# Designing a minibinder for HupF

The target is hydrogenase assembly protein HupF from Desulfobulbaceae.

Target sequence: MCLAIPLQVRDLKYEEEGAEPSVAVVAGAGISKEIRLDMVDRLPEPGEYVIVHAGFAIHTLSAEEAEQNLGLLRAMAESLAKAGQLPEILPE

Starting binder: SVRMRYELFLSHLRMLRWLARVSRDVGFPEDLARQLMRQSVAPGRSLLAKLYELSPGDVRRIHDLYDEAAEHPYDDGPVNEIIDIVERALN

Computed backbone of the complex, before any changes:
């Protein structure tokens, strides 16, 4: 079971010159994949992060927001470890 | 496949339900839990309609339930109801 982790936008792909980007190449947690951008609340720039659902970006985070999110996830992981909960959750 | 798409959504929702329960159990600060739950954003209304067989009412309810889950991060009830809605649509 894994938490939703923001994935960093590394590159943007365009269908036509001058158009808005339609696909982002994203990376994180040892993976890299292409994500559709036609349903996202705000188009990301390279270096920003996205939350992904079913191959679509659904939310864009600035680098600062993503750092805050990852910090919260780390704080939760520390609380779980202190309570003895973490080992049962992290086969990955 | 369509079924895989539902199961991935349900897996994510079950993770959120677990997060609410464990946050309460381990005493994770409520303000931090709220922030964490708020970052678990609902898929947009159009995307939910596009990917799943959900009525407009169910889509609206799911969005309201995500908001409730963020406002009450120790209460797994709102996420439980989202799971029920999605499971009914799958079946």
């Amino acid at each position: 079971m894994c938490l939703a982790i923001p994935l960093q936008v590394r590159d943007l792909k365009y269908e036509e010159e001058g158009a808005e980007p339609s696909v982002a190449v994203v990376a994180g947690a040892g993976i890299s994949k292409e994500i559709r951008l036609d349903m996202v609340d705000r188009l990301p720039e390279p270096g920003e992060y996205v939350i992904v659902h079913a191959g679509f970006a659904i939310h864009t985070l600035s680098a600062e927001e993503a750092e805050q999110n990852l910090g919260l996830l780390r704080a939760m992981a520390e609380s779980l470890a202190k309570a003895g909960q973490l080992p049962e959750i992290l086969p990955e | 496949s369509v079924r895989m798409r539902y199961e991935l959504f349900l897996s994510h929702l079950r993770m959120l339900r677990w997060l609410a329960r464990v946050s309460r159990d381990v005493g994770f600060p409520e303000d931090l839990a709220r922030q964490l739950m708020r970052q678990s954003v609902a898929p947009g209304r159009s995307l939910l309609a596009k990917l799943y067989e959900l009525s407009p009412g169910d889509v609206r309810r799911i969005h309201d339930l995500y908001d409730e889950a963020a406002e009450h991060p120790y209460d797994d009830g709102p996420v439980n109801e989202i799971i029920d809605i999605v499971e009914r649509a799958l079946n």

All structures and effects described here are computed predictions, not measurements.

## Around the target's Met76 and Leu80

Round 1. Binder Phe28 rests on target Ala75 and Met76, binder Leu36 on target Leu73 and Met76, and binder Ala42 grazes target Ile58. Would p.Phe28Tyr, p.Leu36Phe and p.Ala42Lys make the starting design bind any differently?

Prediction: Yes, more weakly, so they are dropped. Tyr28 trades target Ala75 for Ser79, while Phe36 and Lys42 keep the old partners. These contacts single out no culprit.

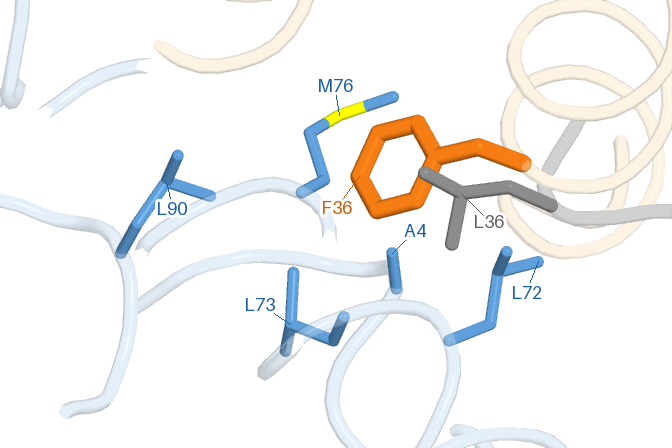
Binder p.Leu36Phe, old side chain gray and new orange, with target Leu72, Leu73 and Met76 in blue. Only one of the repeated predictions is pictured each time, with dashes for its possible hydrogen bonds; the text goes by what most predictions agree on, which may be fewer bonds.

Round 2. Binder Trp18 lies against target Leu80. Does p.Trp18Thr impair binding?

Prediction: No, binding is left intact, but without a gain Trp18 stays. Binder Thr18 and Met15 both pick up target Ile89, perhaps offsetting the lost ring.

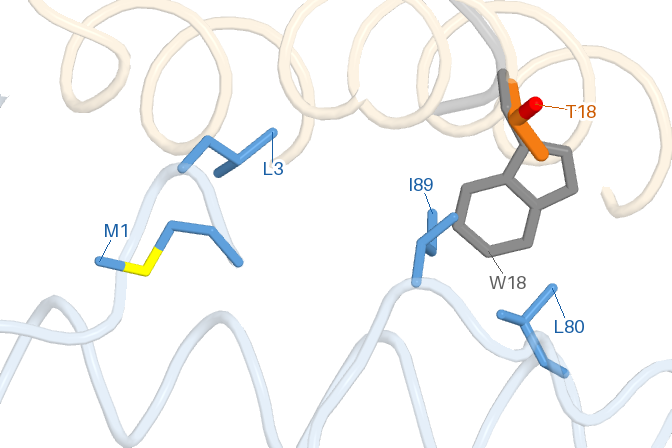
Binder p.Trp18Thr with target Met1, Leu3, Leu80 and Ile89.

Round 3. Up, down or flat: where does binding go when p.Trp18Leu replaces that same ring beside target Leu80?

Prediction: Flat, and the mutation is not kept. Leu18 only brushes target Glu88. Both replacements suggest that the ring is dispensable in this design.

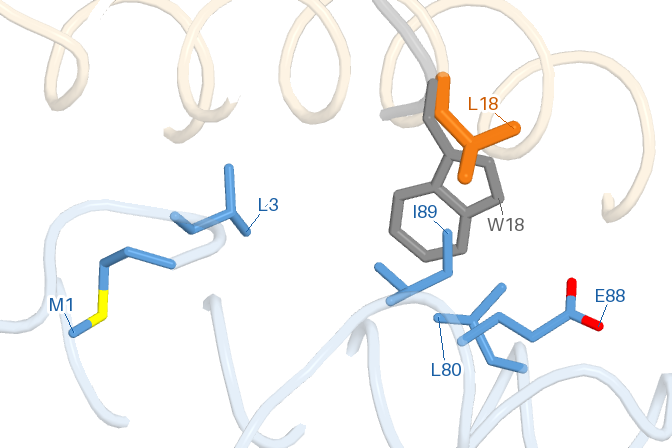
Binder p.Trp18Leu with target Leu80, Glu88 and Ile89.

## Across the target's strands and helix

Round 4. Binder Arg14 has no steady partner, binder Met15 covers target Met1, Cys2 and Leu3, and binder Pro43 meets target His53 and Ile58. What's the verdict on p.Arg14Thr, p.Met15Ile and p.Pro43Lys?

Prediction: Unfavorable, with weaker binding, so none is kept. The binder shifts: its Thr14 grazes target Met1, its Ile15 holds only Met1, and its Lys43 meets target Ile51 and His59. Reduced nonpolar packing or a long, charged side chain against the strands could be responsible.

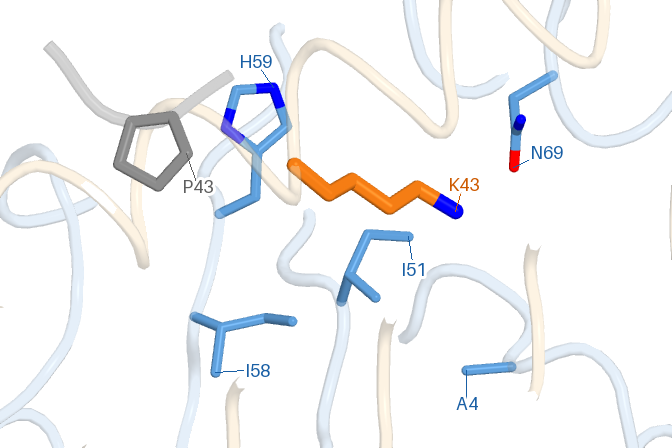
Binder p.Pro43Lys with target Ile51, Ile58 and His59, the old binder overlaid on the new pose.

Round 5. Binder Phe28 and Leu36 share target Met76, while binder Lys50 sits near the like-charged target Arg36. Can a variant with p.Phe28His, p.Leu36Tyr and p.Lys50Ala out-bind the best design so far?

Prediction: No, it ties and is set aside. In a shifted pose, His28 hydrogen-bonds to target Ser79, and binder Tyr36 spans target Leu3, Leu72, Leu73 and Met76. Binder Ala50 skims target Met39. Contacts lost by binder Phe9, Trp18 and Leu19 may cancel the gains.

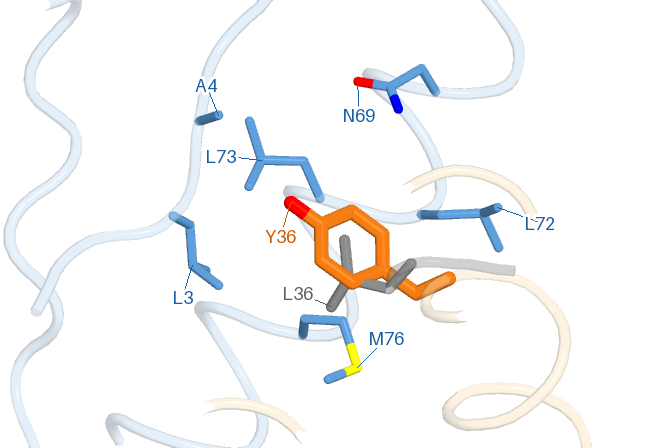
Binder p.Leu36Tyr with target Leu3, Leu72, Leu73 and Met76.

Round 6. Would p.Phe28Ile alone, removing the binder's ring from target Ala75 and Met76, change binding?

Prediction: No, essentially not, and Phe28 remains. Ile28 makes only glancing contact with target Met76, Ser79 and Leu80, so close packing from this loop position seems optional.

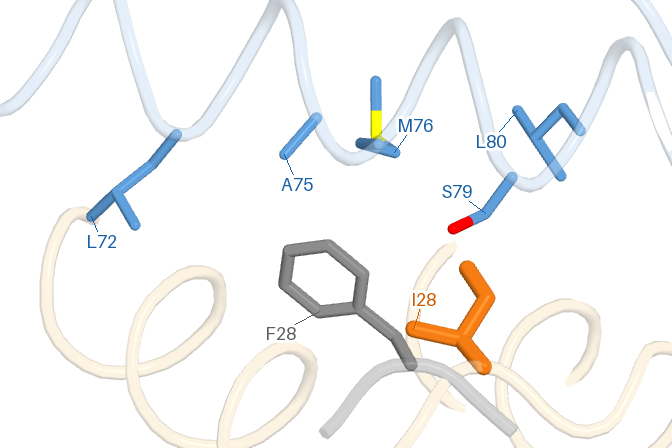
Binder p.Phe28Ile with target Ala75, Met76, Ser79 and Leu80.

Round 7. Binder Phe28 touches target Ala75 and Met76, binder Gln35 hydrogen-bonds to target Gln68, and binder Leu47 contacts target Met39 and Phe56. Do p.Phe28Leu, p.Gln35Tyr and p.Leu47Met impair binding?

Prediction: Yes, severely, and they are discarded. The binder cannot be placed reliably, leaving no contacts to explain why.

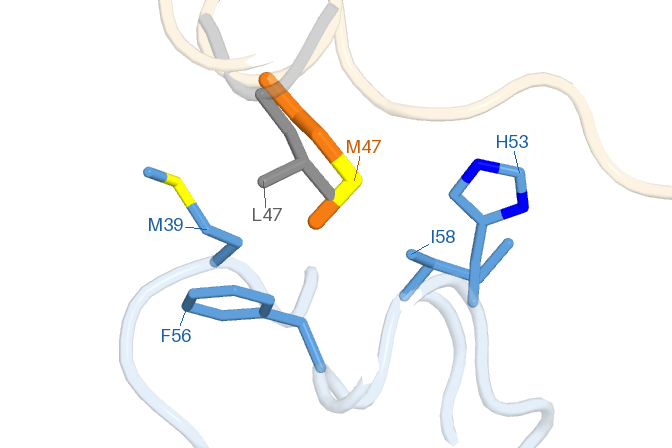
Binder p.Leu47Met with target Met39, His53, Phe56 and Ile58.

Round 8. Binder Leu51, in a loop, lightly touches target His53, Ala54 and Phe56. Is binding up, down or flat after p.Leu51Ile?

Prediction: Flat, so Leu51 stays. Ile51 settles against target Phe56 while binder Pro43 loses target Ile58, possibly an even trade.

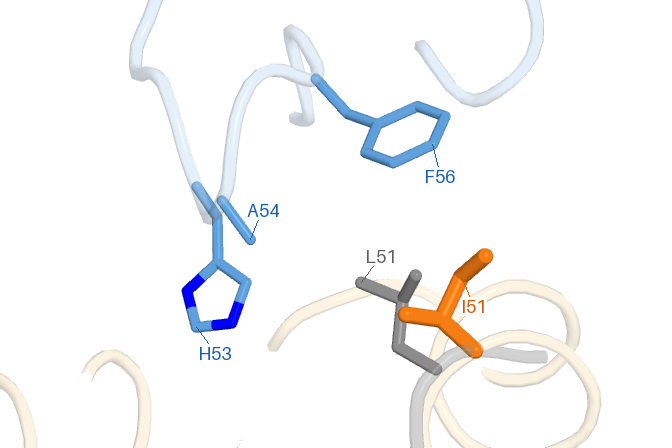
Binder p.Leu51Ile with target His53, Ala54 and Phe56.

## Along the binder's helices

Round 9. Binder Ser23 grazes target Met76, binder Val26 meets target Ala83, and binder Gln39 hydrogen-bonds to target Asn69. What's the verdict on p.Ser23Arg, p.Val26Ile and p.Gln39Lys?

Prediction: Indifferent, with no real change in binding and nothing carried forward. Arg23 leans on target Met76, and binder Ile26 adds target Ser79 and Leu80. Binder Lys39 still touches target Asn69 but loses the hydrogen bond, which may offset the extra packing.

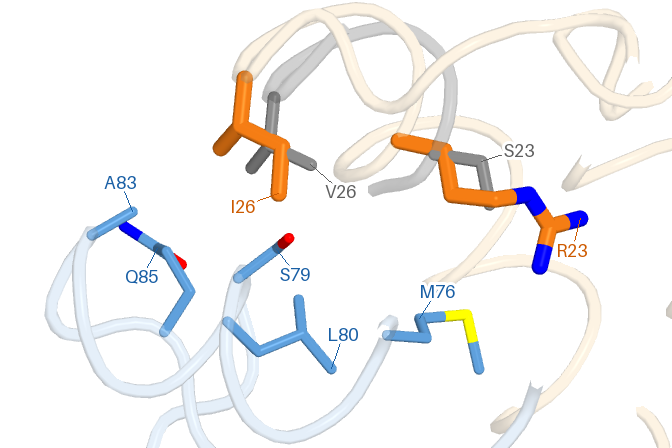
Binder p.Val26Ile and p.Ser23Arg with target Met76, Ser79, Leu80 and Ala83.

Round 10. Binder Phe9 contacts target His53, binder Leu36 target Leu73 and Met76, and binder Leu47 target Met39 and Phe56. Can a variant with p.Phe9Leu, p.Leu36Arg and p.Leu47Gly out-bind the best design so far?

Prediction: No, it falls short and is dropped. The binder moves, its Leu9 and Gly47 lack steady partners, and its Arg36 hydrogen-bonds to target Asn69. That bond probably cannot replace the lost hydrophobic packing.

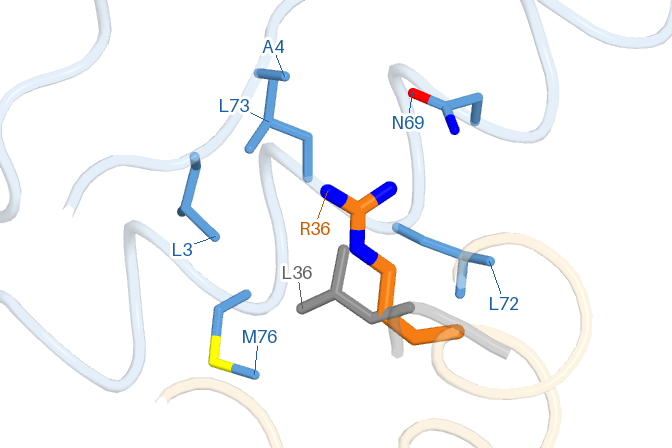
Binder p.Leu36Arg with target Asn69, Leu73 and Met76.

Round 11. Binder Arg5 rests on target Ala54, binder Ser23 brushes target Met76, and binder Leu32 meets target Leu72. Would p.Arg5Thr, p.Ser23Asp and p.Leu32Phe make the design bind any differently?

Prediction: Yes, far more weakly, so the starting design stands. No trustworthy pose emerges, and the cause remains unresolved.

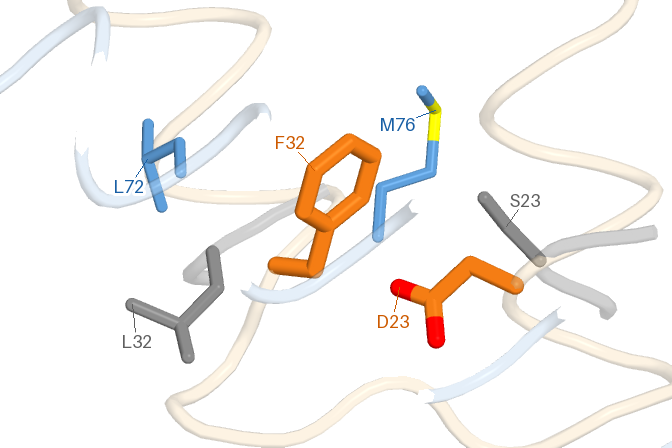
Binder p.Leu32Phe and p.Ser23Asp with target Leu72 and Met76.

Round 12. Pro43, in the binder's second helix, lies against target His53 and Ile58. Does p.Pro43Ala impair binding?

Prediction: No, it improves binding, giving a new best design so far. Ala43 contacts target Ile58 and His59, and the binder shifts, bringing its Met4 onto target Phe56 and its Arg5 and Leu8 onto target Met39. Those shift-related contacts also appear in rounds 5 and 10, so they cannot be the whole explanation. Alanine probably suits the helix better than proline, which lacks a backbone hydrogen-bond donor, while avoiding lysine's bulk and charge.

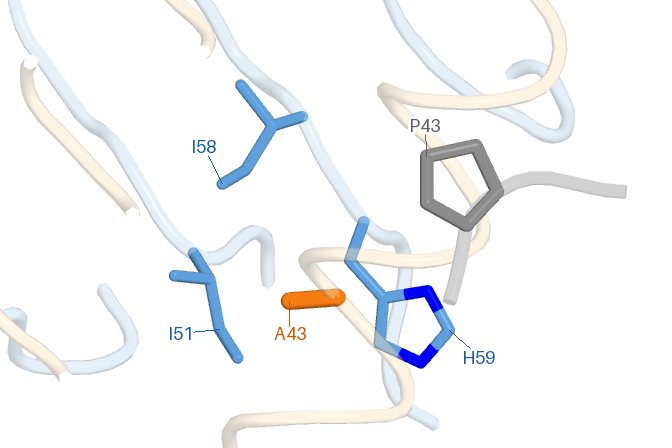
Binder p.Pro43Ala with target Ile51, Ile58 and His59, the old binder overlaid on the new pose.

## The target's helical face

Round 13. Binder Val26 sits against target Ala83. Does p.Val26Asn send binding up, send it down or leave it flat?

Prediction: Flat, and Val26 is retained. Asn26 touches target Leu80 and hydrogen-bonds to target Gln85, suggesting that this spot also accepts polar chemistry.

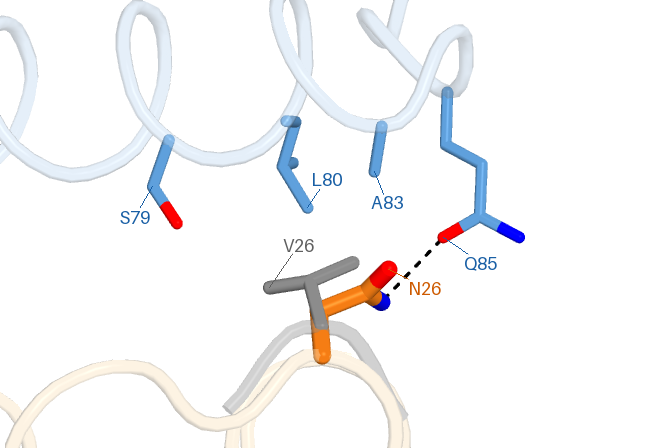
Binder p.Val26Asn with target Leu80, Ala83 and Gln85.

Round 14. Binder Gln35 now contacts target Leu72, binder Leu36 spans target Leu72, Leu73 and Met76, and binder Lys50 meets target Met39. What's the verdict on p.Gln35Met, p.Leu36Gly and p.Lys50Ser?

Prediction: Unfavorable, with much weaker binding, so all are rejected. Met35 lies along target Gln68 and Leu72, but binder Gly36 and Ser50 hardly reach target Leu72 and Met39, respectively. Lost packing and glycine's tendency to loosen helices may both contribute.

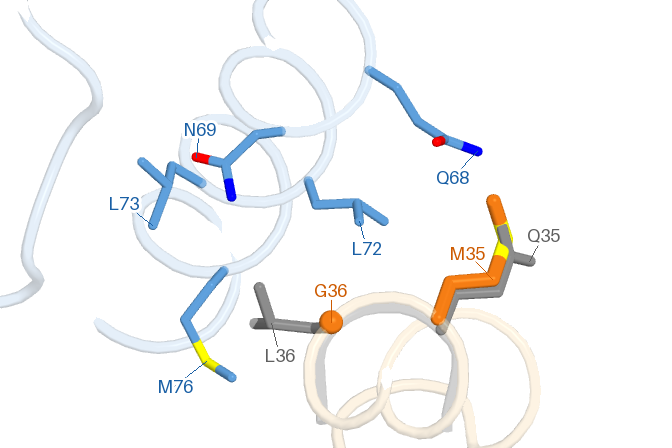
Binder p.Leu36Gly and p.Gln35Met with target Gln68, Leu72, Leu73 and Met76.

Round 15. Can a variant with only p.Leu36Ser, changing the residue against target Leu72, Leu73 and Met76, out-bind the best design so far?

Prediction: No, it falls short, and Leu36 stays. Ser36 merely grazes target Leu72. This isolates the position: serine is probably too small and polar to cover the hydrophobic patch.

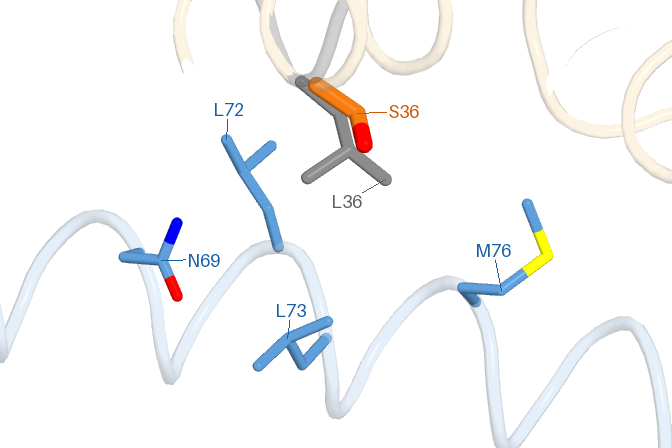
Binder p.Leu36Ser with target Leu72, Leu73 and Met76.

## Around the target's His53 and Asn69

Round 16. Binder His12 contacts target His53 and Ile58, with a backbone hydrogen bond to the former. Binder Val22 touches target Met76, and binder Gln39 hydrogen-bonds to target Asn69. Would p.His12Phe, p.Val22Ala and p.Gln39His make the design bind any differently?

Prediction: Yes, more strongly, and all are kept. Phe12 preserves the old contacts and adds target Ala4. Binder Ala22 skims target Met76 and Leu80, binder His39 touches target Asn69 without the hydrogen bond, and binder Trp18 regains target Leu80. A more hydrophobic ring at position 12 plausibly helps, but no mutation here is tested alone.

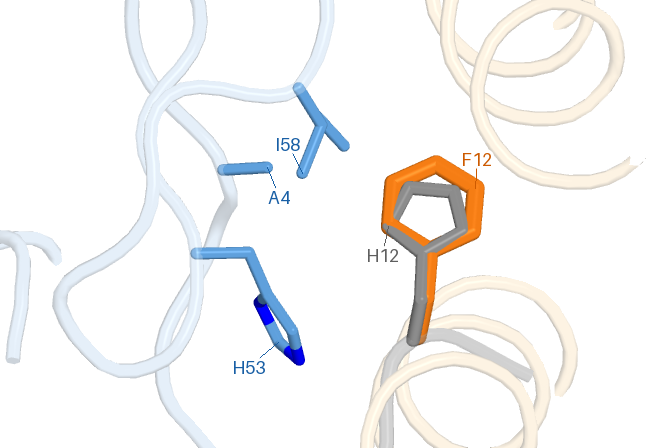
Binder p.His12Phe with target Ala4, His53 and Ile58.

## The whole interface

The best design overall carries p.His12Phe, p.Val22Ala, p.Gln39His and p.Pro43Ala, and is predicted to bind far better than the start.

Final binder: SVRMRYELFLSFLRMLRWLARASRDVGFPEDLARQLMRHSVAAGRSLLAKLYELSPGDVRRIHDLYDEAAEHPYDDGPVNEIIDIVERALN

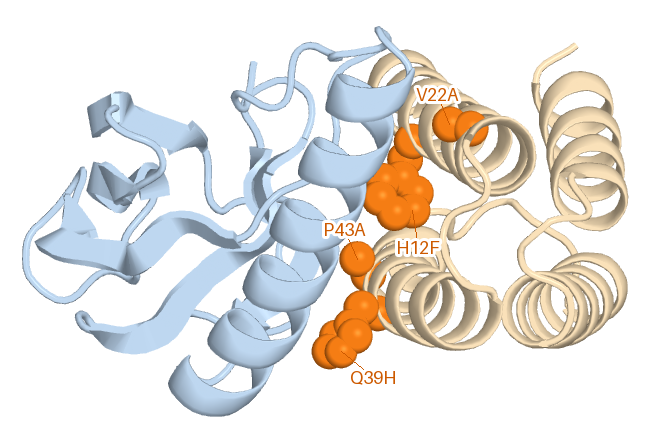
The final complex, target pale blue and binder pale orange, with side chains that differ from the start as orange spheres.

Against the target's strands, the predictions favor a small, helix-friendly residue at binder position 43, beside target Ile51 and His59. Less certainly, they favor a hydrophobic ring at 12. In the modelled complex, binder Met4, Leu8 and Leu47 add nonpolar packing on these strands, binder Ser11 hydrogen-bonds to target His53, and binder Ser46 to target Asp41 and His59.

Against the target's helix, they favor a sizeable hydrophobic side chain such as leucine at binder position 36, covering target Leu72, Leu73 and Met76. Binder positions 18, 26, 28 and 51 appear more forgiving.

The predictions argue against proline at 43 and a small polar residue at 36. Lysine at 43, arginine at 36 and glycine at 36 or 47 also look best avoided, although that evidence comes only from combined mutations.